# Nanobody mutations at the interface with an AIG2-like protein

The target is an AIG2-like family protein from Paracoccaceae.

Target sequence: MHYFAYGNLMDIDLMQSSCPSARPVAVARLDGYELRFVKCTDTAHGGCTLIEDPAAVTWGVHYEMSEQDRAALDDSAGVKERRWALKPVVVKGLDGNDYQTVTYYIPDDRGPHKPTDSYVGPIYKGAEALNLPADYRNRLRTIIDEALATGA

Starting nanobody, numbered sequentially rather than by an antibody scheme: QVQLVESGGGLVQAGGSLRLSCAASRRLSSLYIMAWFRQAPGKEREFVAKILIGSGSTTYGDSVKGRFTISRDKGKNTVYLQMDSLKPEDTAVYYCAAKDITYFFVDSDEYDYWGQGTQVTVSS

Modelled complex:
């Protein structure tokens, strides 16, 4: 089973603690989307989503995993409750390969979410350990700083 | 279901130290975050400290920064709160809380499991 992580699950240690079969295949980019922090269907919860933007690029990591771990990931994302939904995407690997994979997005955006430090920490750890492009890491910092500053 | 059991509370004079322990009924690797909260009589519950179990990264409330240290021992399935330079204002019931690793995907300030609490009393 395939999964493209662009948020806190770029932290491979966190990913494997939750999905033990998960293995990174490639550092990759998704063209035409930008990361945002929004509330999902209940206002107490939120996280990372993708917003269409033809000028934007979102970097992350493409994983392979078992069916069991992929089902557990869907449950954690609240797919049945429509907190997140699955999106088929093509990502471009640093290895020169294109990967047909899936990622998550928030289908019912309930407005801006101020991320917790516990959510942000793994994003920065993952971005550094994966050695994502410097321009993207700078953009990511700007997105996170703006989300932390807006209050709600 | 995870049970959290706090211990190490008691009566201590101002300027003294205590170490609280929180024993979990499952391996710490099955938890995403463990935290300490406190509640004094007639006050709202206050965040004290938290630790991300995987990385060991820590965060502290402003009122305890520099005086309290949270740590973990994965081998003993236990999280500790070392409390130094105690003040009468630190008098409260201290609660251990944990977020299940299965809820790592969703961001919130909510915790899945709570202990019963341990009383800390700091005399002047």
């Amino acid at each position: 089973m395939h999964y493209f992580a662009y948020g806190n699950l770029m932290d491979i240690d966190l990913m494997q603690s939750s999905c033990p079969s998960a293995r990174p295949v490639a550092v990759a980019r998704l063209d035409g989307y930008e990361l945002r922090f929004v509330k999902c269907t209940d206002t107490a919860h939120g996280g990372c989503t993708l917003i269409e933007d033809p000028a934007a690029v979102t970097w992350g990591v493409h994983y392979e995993m078992s069916e069991q771990d992929r089902a557990a990931l869907d449950d954690s994302a609240g797919v049945k409750e429509r907190r997140w939904a699955l999106k088929p995407v093509v990502v471009k690997g640093l290895d020169g390969n294109d990967y047909q994979t899936v990622t998550y997005y928030i289908p019912d955006d309930r407005g801006p979410h101020k991320p917790t430090d516990s959510y942000v920490g793994p994003i920065y750890k993952g971005a550094e350990a994966l050695n994502l492009p410097a321009d993207y890491r700078n953009r990511l910092r700007t997105i996170i700083d703006e989300a932390l500053a807006t209050g709600a | 279901q995870v049970q959290l059991v706090e211990s190490g509370g008691g009566l201590v004079q101002a300027g003294g130290s205590l170490r609280l322990s929180c024993a979990a009924s499952r391996r710490l690797s099955s938890l995403y975050i463990m935290a300490w909260f406190r509640q004094a009589p007639g006050k709202e519950r206050e965040f004290v400290a938290k630790i991300l179990i995987g990385s060991g990264s820590t965060t502290y409330g402003d009122s305890v920064k520099g005086r309290f240290t949270i740590s973990r021992d994965k081998g003993k399935n236990t999280v500790y709160l070392q409390m130094d330079s105690l003040k009468p204002e630190d008098t409260a019931v201290y609660y251990c809380a944990a977020k299940d690793i299965t809820y790592f995907f969703v961001d919130s300030d909510e915790y899945d499991y709570w202990g019963q609490g341990t009383q800390v009393t700091v005399s002047s």

All structures and binding outcomes here are computed predictions, not measurements.

## CDR1 and CDR2 near the target's S118 helix

Y32R with E110D is likely to be highly detrimental to binding, relative to the starting design. In CDR1, Y32 rests against target L14 and hydrogen-bonds to the backbone of S118, whereas arginine only grazes S118. In CDR3, the shorter D110 loses the hydrogen bond that E110 makes to target H45. Binder K50 and T59 also lose hydrogen bonds, to target S118 and D117 respectively. A flexible, charged side chain may be a poor substitute for a ring beside leucine, but neither mutation is tested alone. Both are discarded.

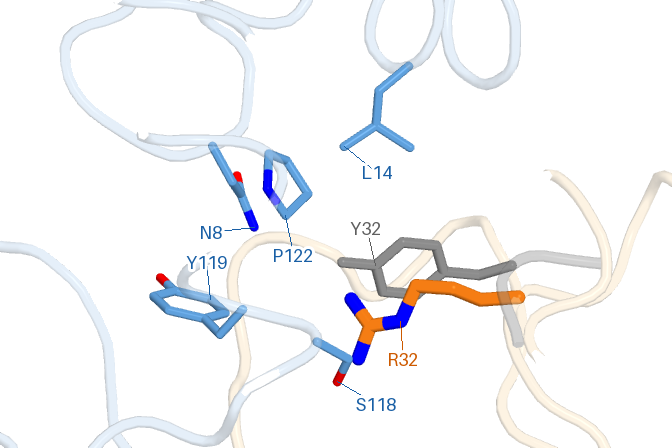
Y32R near target L14, S118 and Y119, with the old side chain in gray, the new one in orange and target residues in blue. Each close-up shows one of several predicted models, with close polar atoms joined by dashes; the description keeps to bonds found in a majority of the models.

Adding Y32R, S55Y and D109N to the binder should make binding weaker. R32 again gives up the tyrosine's contacts, and binder K50 again loses its hydrogen bond to target S118. In CDR2, Y55 lies against target K125, which serine hardly reaches, while N109 in CDR3 stays as marginal to target T116 as the aspartate. Y32R is common to both weakened designs and is therefore the leading suspect. The starting design remains the running best.

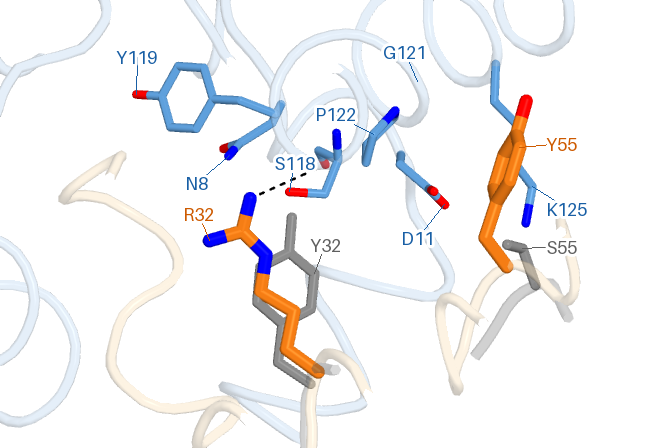
Y32R and S55Y with target residues including N8, S118, Y119 and K125.

## CDR3 between the target's N8 helix and its loops

V106A amounts to a neutral mutation for predicted binding. Alanine keeps valine's contacts with target H45 and W84, suggesting that a methyl group is enough at this CDR3 position. Elsewhere, binder S108 gains a hydrogen bond to the backbone of target A44, while E110 loses its bond to H45 and L52 loses contact with S118 and P122. The mutation is not carried forward.

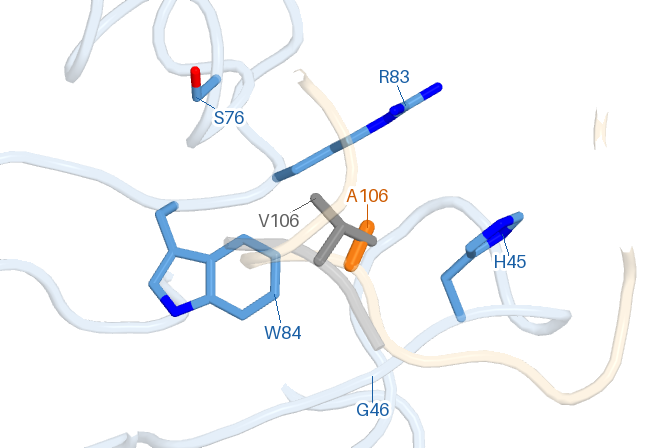
V106A beside target H45, G46 and W84.

Predicted affinity for the L52H, F104R variant goes down. In CDR2, histidine keeps leucine's contact with target S118 but not with P122. In CDR3, F104 lies among target L9, S18, L73 and S76. Arginine preserves the backbone hydrogen bond to target N8, still touches L9 and hydrogen-bonds to S18, but leaves L73 and S76. Placing a charge among leucines is a plausible cost, although it cannot be separated from that of L52H. Neither mutation is kept.

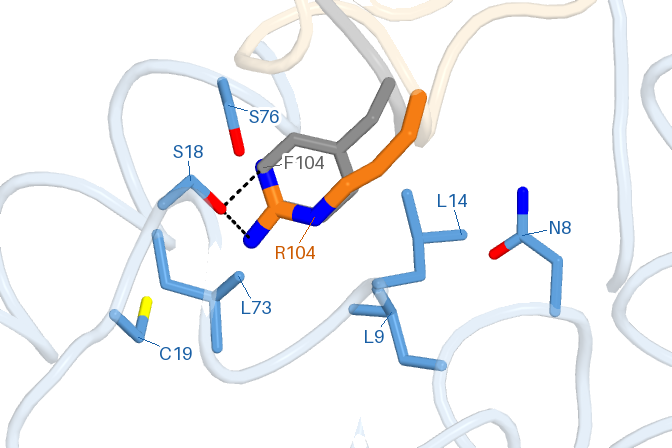
F104R among target N8, L9, S18, L73 and S76.

D109H renders the binder stickier toward the target in the model. The CDR3 aspartate only brushes target T116, whereas histidine sits against it and hydrogen-bonds to the backbone of K114. The imidazole ring offers both a flat surface and a hydrogen-bond donor, which probably suits this loop better than a carboxylate. Binder Y103 and S108 also gain hydrogen bonds, to target H45 and the A44 backbone, although Y32 and L52 lose contacts around S118. As the only mutation, D109H accounts for the gain, and this design becomes the running best.

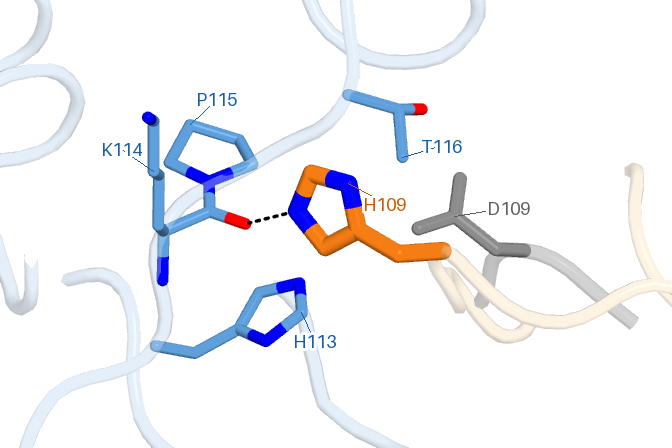
D109H next to target H113, K114, P115 and T116.

## The CDR3 face toward W84 and the surrounding positions

Against the running best, the I33V, S55E, F105V design is predicted to be far weaker. The model cannot place this variant on the target with confidence, so its contacts are unknown. Beforehand, I33 in CDR1 and S55 in CDR2 contribute little, while F105 in CDR3 fills a largely hydrophobic pocket formed by target L9, L73, S76, A77, W84 and Y104. Removing that ring is the most obvious disturbance in this background, but this is an inference. All three mutations are dropped.

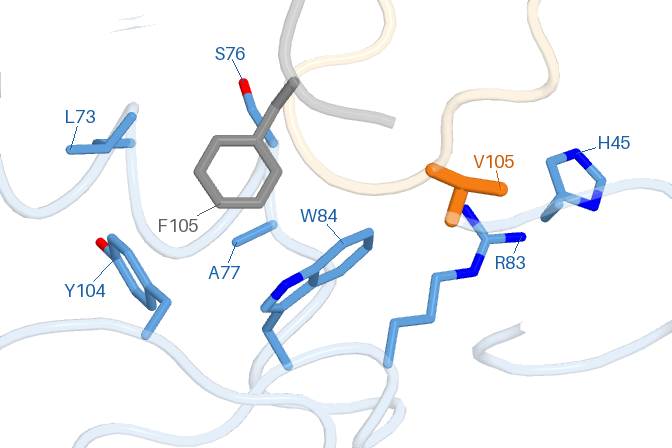
F105V near target L73, S76, A77, W84 and Y104, with the variant laid onto the earlier design's pose.

I33M, Y103S and S108K together are likely neutral for binding, relative to the running best. M33 stays at the margin of target S118. S103 loses the tyrosine's hydrogen bond and ring contact with target H45, and K108 trades serine's bond to the A44 backbone for contact with H45. Binder Y32 and E110 recover their hydrogen bonds to the S118 backbone and H45. The gains and losses may cancel, which suggests that H45 accepts different partners. The running best is unchanged.

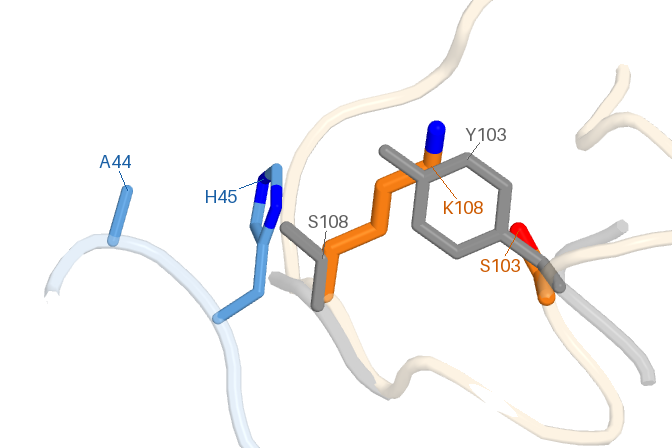
S108K and Y103S beside target A44 and H45.

Introducing Y103N and F105V should make binding much weaker. N103 has no lasting contact with the target, so the tyrosine's hold on H45 is gone. V105 retains target S76, A77 and W84 and the backbone hydrogen bond to Y119, but does not reach L9, L73 or Y104, and the binder shifts position. Because the preceding design tolerates losing Y103, suspicion falls on F105V, at least while binder F104 and V106 flank it. Neither mutation is retained.

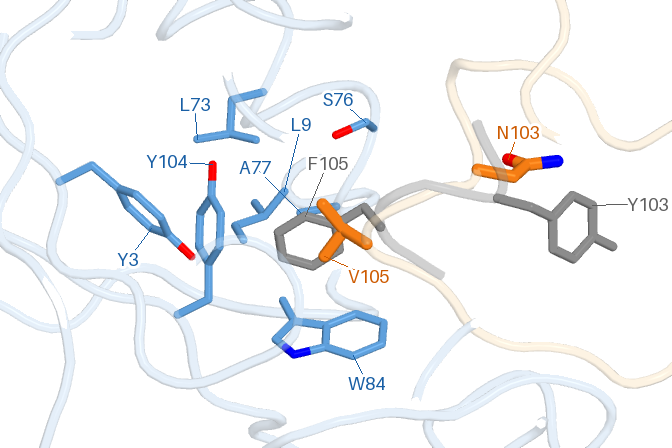
F105V and Y103N with target residues including L9, L73, A77 and W84.

The S55E, K99Q pair can be regarded as an upgrade to predicted binding. S55 has no stable partner, whereas glutamate forms a salt bridge with target K125, despite lying close to the like-charged D11. In CDR3, K99 only skims target T116, and glutamine makes no consistent contact. Binder Y32 loses its contact with target L14. The salt bridge is the most visible explanation, but removing the lysine's charge may also help. Both mutations enter the running best.

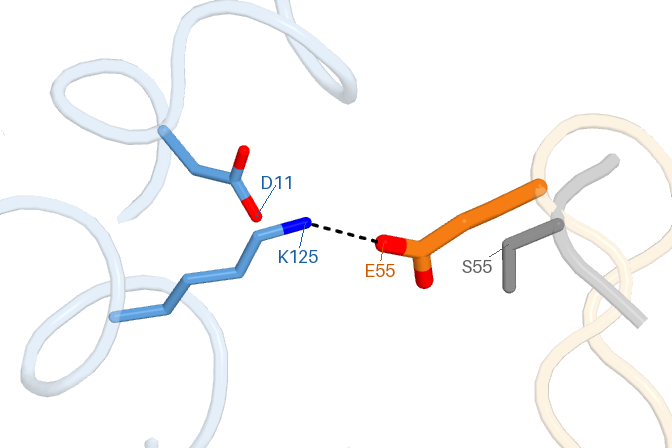
S55E with target D11 and K125.

Predicted affinity for the T102Y, F104Y, F105R variant falls sharply. Y102 touches target S76 much as threonine does. Binder Y104, however, loses the backbone bond to target N8 and the phenylalanine's other contacts, while R105 finds no stable partner. The binder moves on the target surface. The pocket lined by target leucines and W84 probably accommodates a charged guanidinium poorly, and the added hydroxyl at binder position 104 may compound this. The design is set aside.

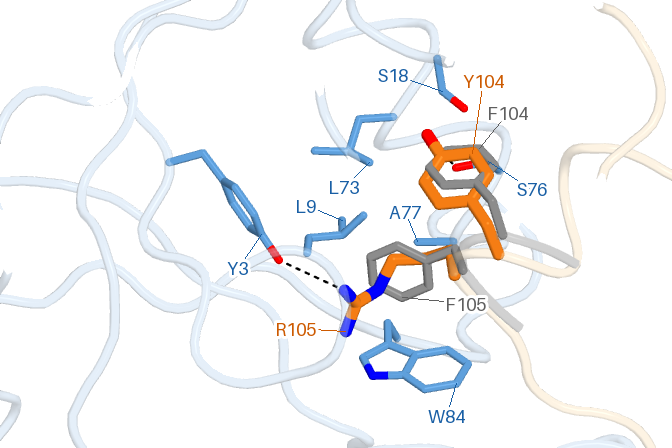
F104Y and F105R near target L9, S18, L73, S76 and W84.

Together, F104V, F105V and V106A make the binder stickier toward the target in the prediction. V104 keeps the backbone bond to target N8 and touches L14 in place of L9, S18, L73 and S76. V105 keeps target S76, A77, W84 and the backbone bond to Y119, and A106 still meets H45 and W84.

The contacts, which are mostly reduced, do not explain the gain. F105V appears in two much weaker designs and V106A alone is neutral, so the effect seems to depend on context. Shrinking the neighboring side chains together may let the loop settle in a way that shrinking F105 without them does not. All three mutations are carried forward.

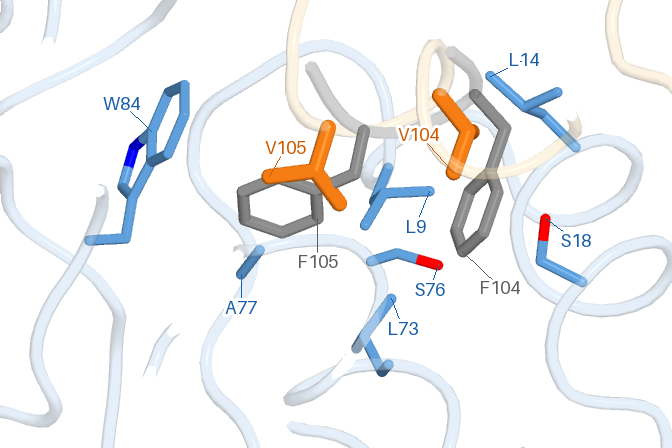
F105V and F104V among target L9, L14, L73, S76, A77 and W84.

## CDR2 near the target's D11, and the CDR3 contacts

Compared with the running best, the I33V, G54Y design is predicted to be stronger. V33 remains peripheral to target S118. In CDR2, G54 scarcely reaches target S17, whereas tyrosine spreads across D11, D13, L14 and P122 and hydrogen-bonds to D11. A ring with a polar tip suits this mix of nonpolar and acidic residues. Binder Y32 also gains contact with target L14 and S118, and V104 with L9. G54Y is the likelier contributor, though it is not isolated. This design becomes the running best.

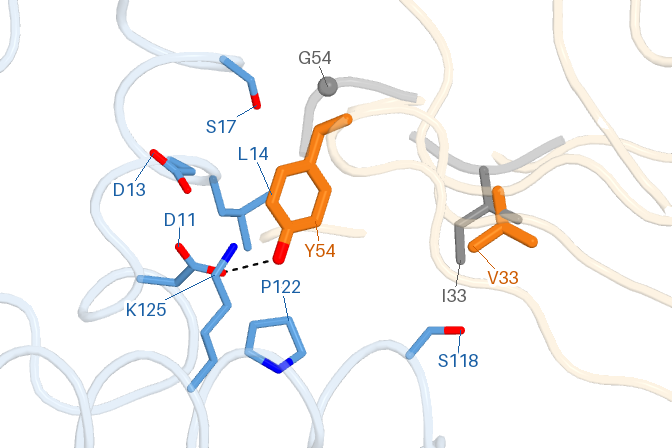
G54Y and I33V with target residues including D11, D13, L14, S118 and P122.

Y54S, E55S and A106V are likely to be detrimental to binding, relative to the running best. Of the tyrosine's partners, S54 keeps only target L14, and S55 loses the salt bridge with K125. V106 adds target A77 to its contacts with H45 and W84, and binder L52, T59 and V104 also gain contacts, evidently without compensating. The result is consistent with a real contribution from the CDR2 pair, and the mutations are discarded.

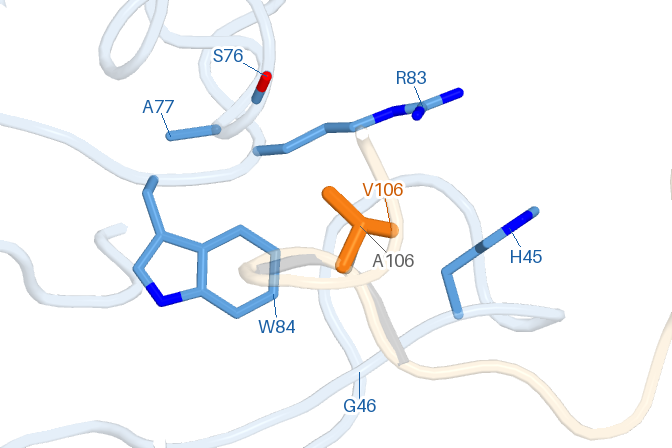
A106V beside target H45, A77 and W84.

Adding Y54A and V104F should weaken binding considerably. Alanine loses the tyrosine's whole patch, including the hydrogen bond to target D11. The restored F104 does not return to its original site: it loses the backbone bond to target N8 and lies against L9, L73, A77, W84 and Y104, roughly where binder F105 once sat. The salt bridge between binder K50 and target D117 also breaks. A large ring beside V105 may pull the loop out of register, adding to the loss in CDR2. The running best stands.

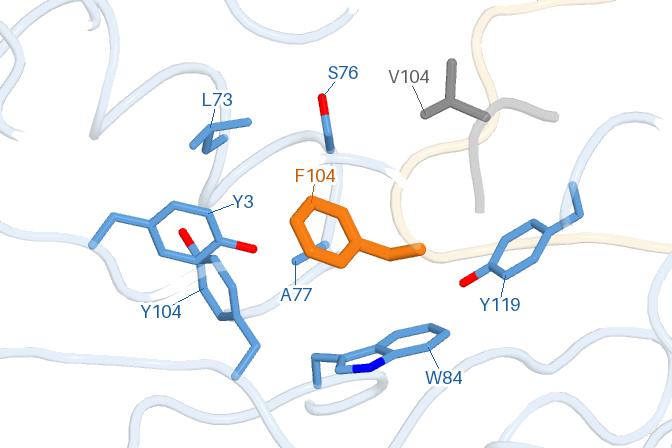
V104F near target L73, A77, W84 and Y104, with the old binder laid onto the new pose.

D107V is best read as a large downgrade to predicted binding. In CDR3, D107 hydrogen-bonds to target H113 and to both the side chain and the backbone of T116. Valine keeps the backbone-to-backbone bond with target G46 and fits against G46, H113, P115, T116 and Y119, but its side chain cannot accept hydrogen bonds. With no other mutation present, the result suggests that nonpolar contact cannot replace this polar network. D107 is retained.

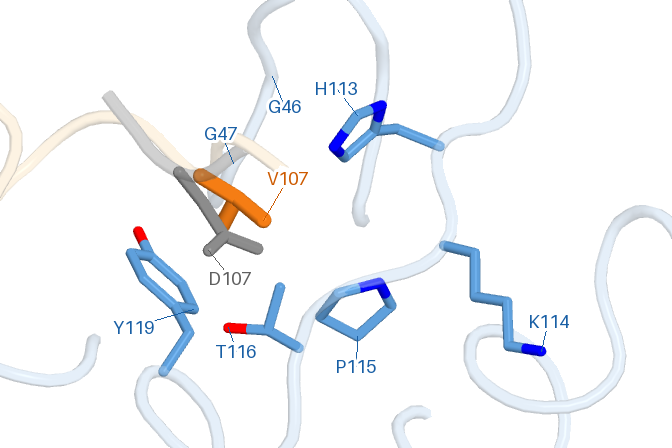
D107V among target G46, H113, P115, T116 and Y119.

## What the target favors in a binder

The best design overall carries I33V, G54Y, S55E, K99Q, F104V, F105V, V106A and D109H. It is predicted to bind far better than the starting design, with a confidently modelled interface.

Final sequence: QVQLVESGGGLVQAGGSLRLSCAASRRLSSLYVMAWFRQAPGKEREFVAKILIYEGSTTYGDSVKGRFTISRDKGKNTVYLQMDSLKPEDTAVYYCAAQDITYVVADSHEYDYWGQGTQVTVSS

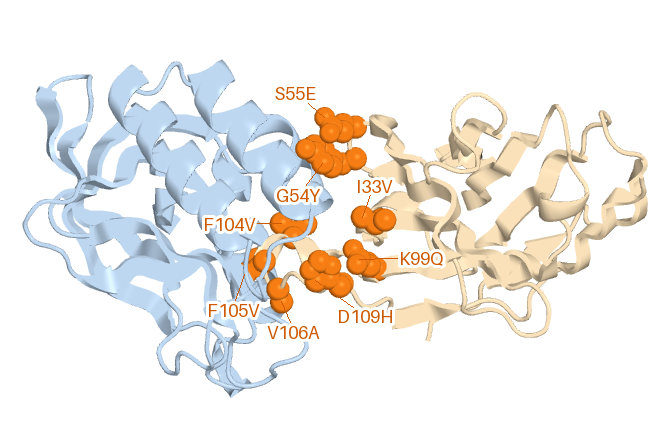
The final complex, with the target in pale blue, the binder in pale orange and side chains that differ from the start as orange spheres.

The predictions favor a CDR3 anchored by hydrogen bonds. The clearest evidence, from single mutations, supports aspartate at binder position 107, facing target H113 and T116, and histidine at 109, reaching the K114 backbone. At binder positions 104 to 106, the predictions favor small nonpolar residues introduced together. V104, V105 and A106 cover target L9, L14, S76, A77, H45 and W84 while preserving backbone bonds to N8 and Y119.

Outside CDR3, the favored design places Y32 against target L14 and S118, K50 opposite D117, Y54 across D11, D13, L14 and P122, and E55 opposite K125. The support for Y32, Y54 and E55 comes from combined mutations, and K50 is never varied. Binder positions 33, 103 and 108 appear more tolerant.

The predictions disfavor valine in place of D107, and designs with arginine at 32, 104 or 105, a small residue replacing Y54, or V105 paired with F104.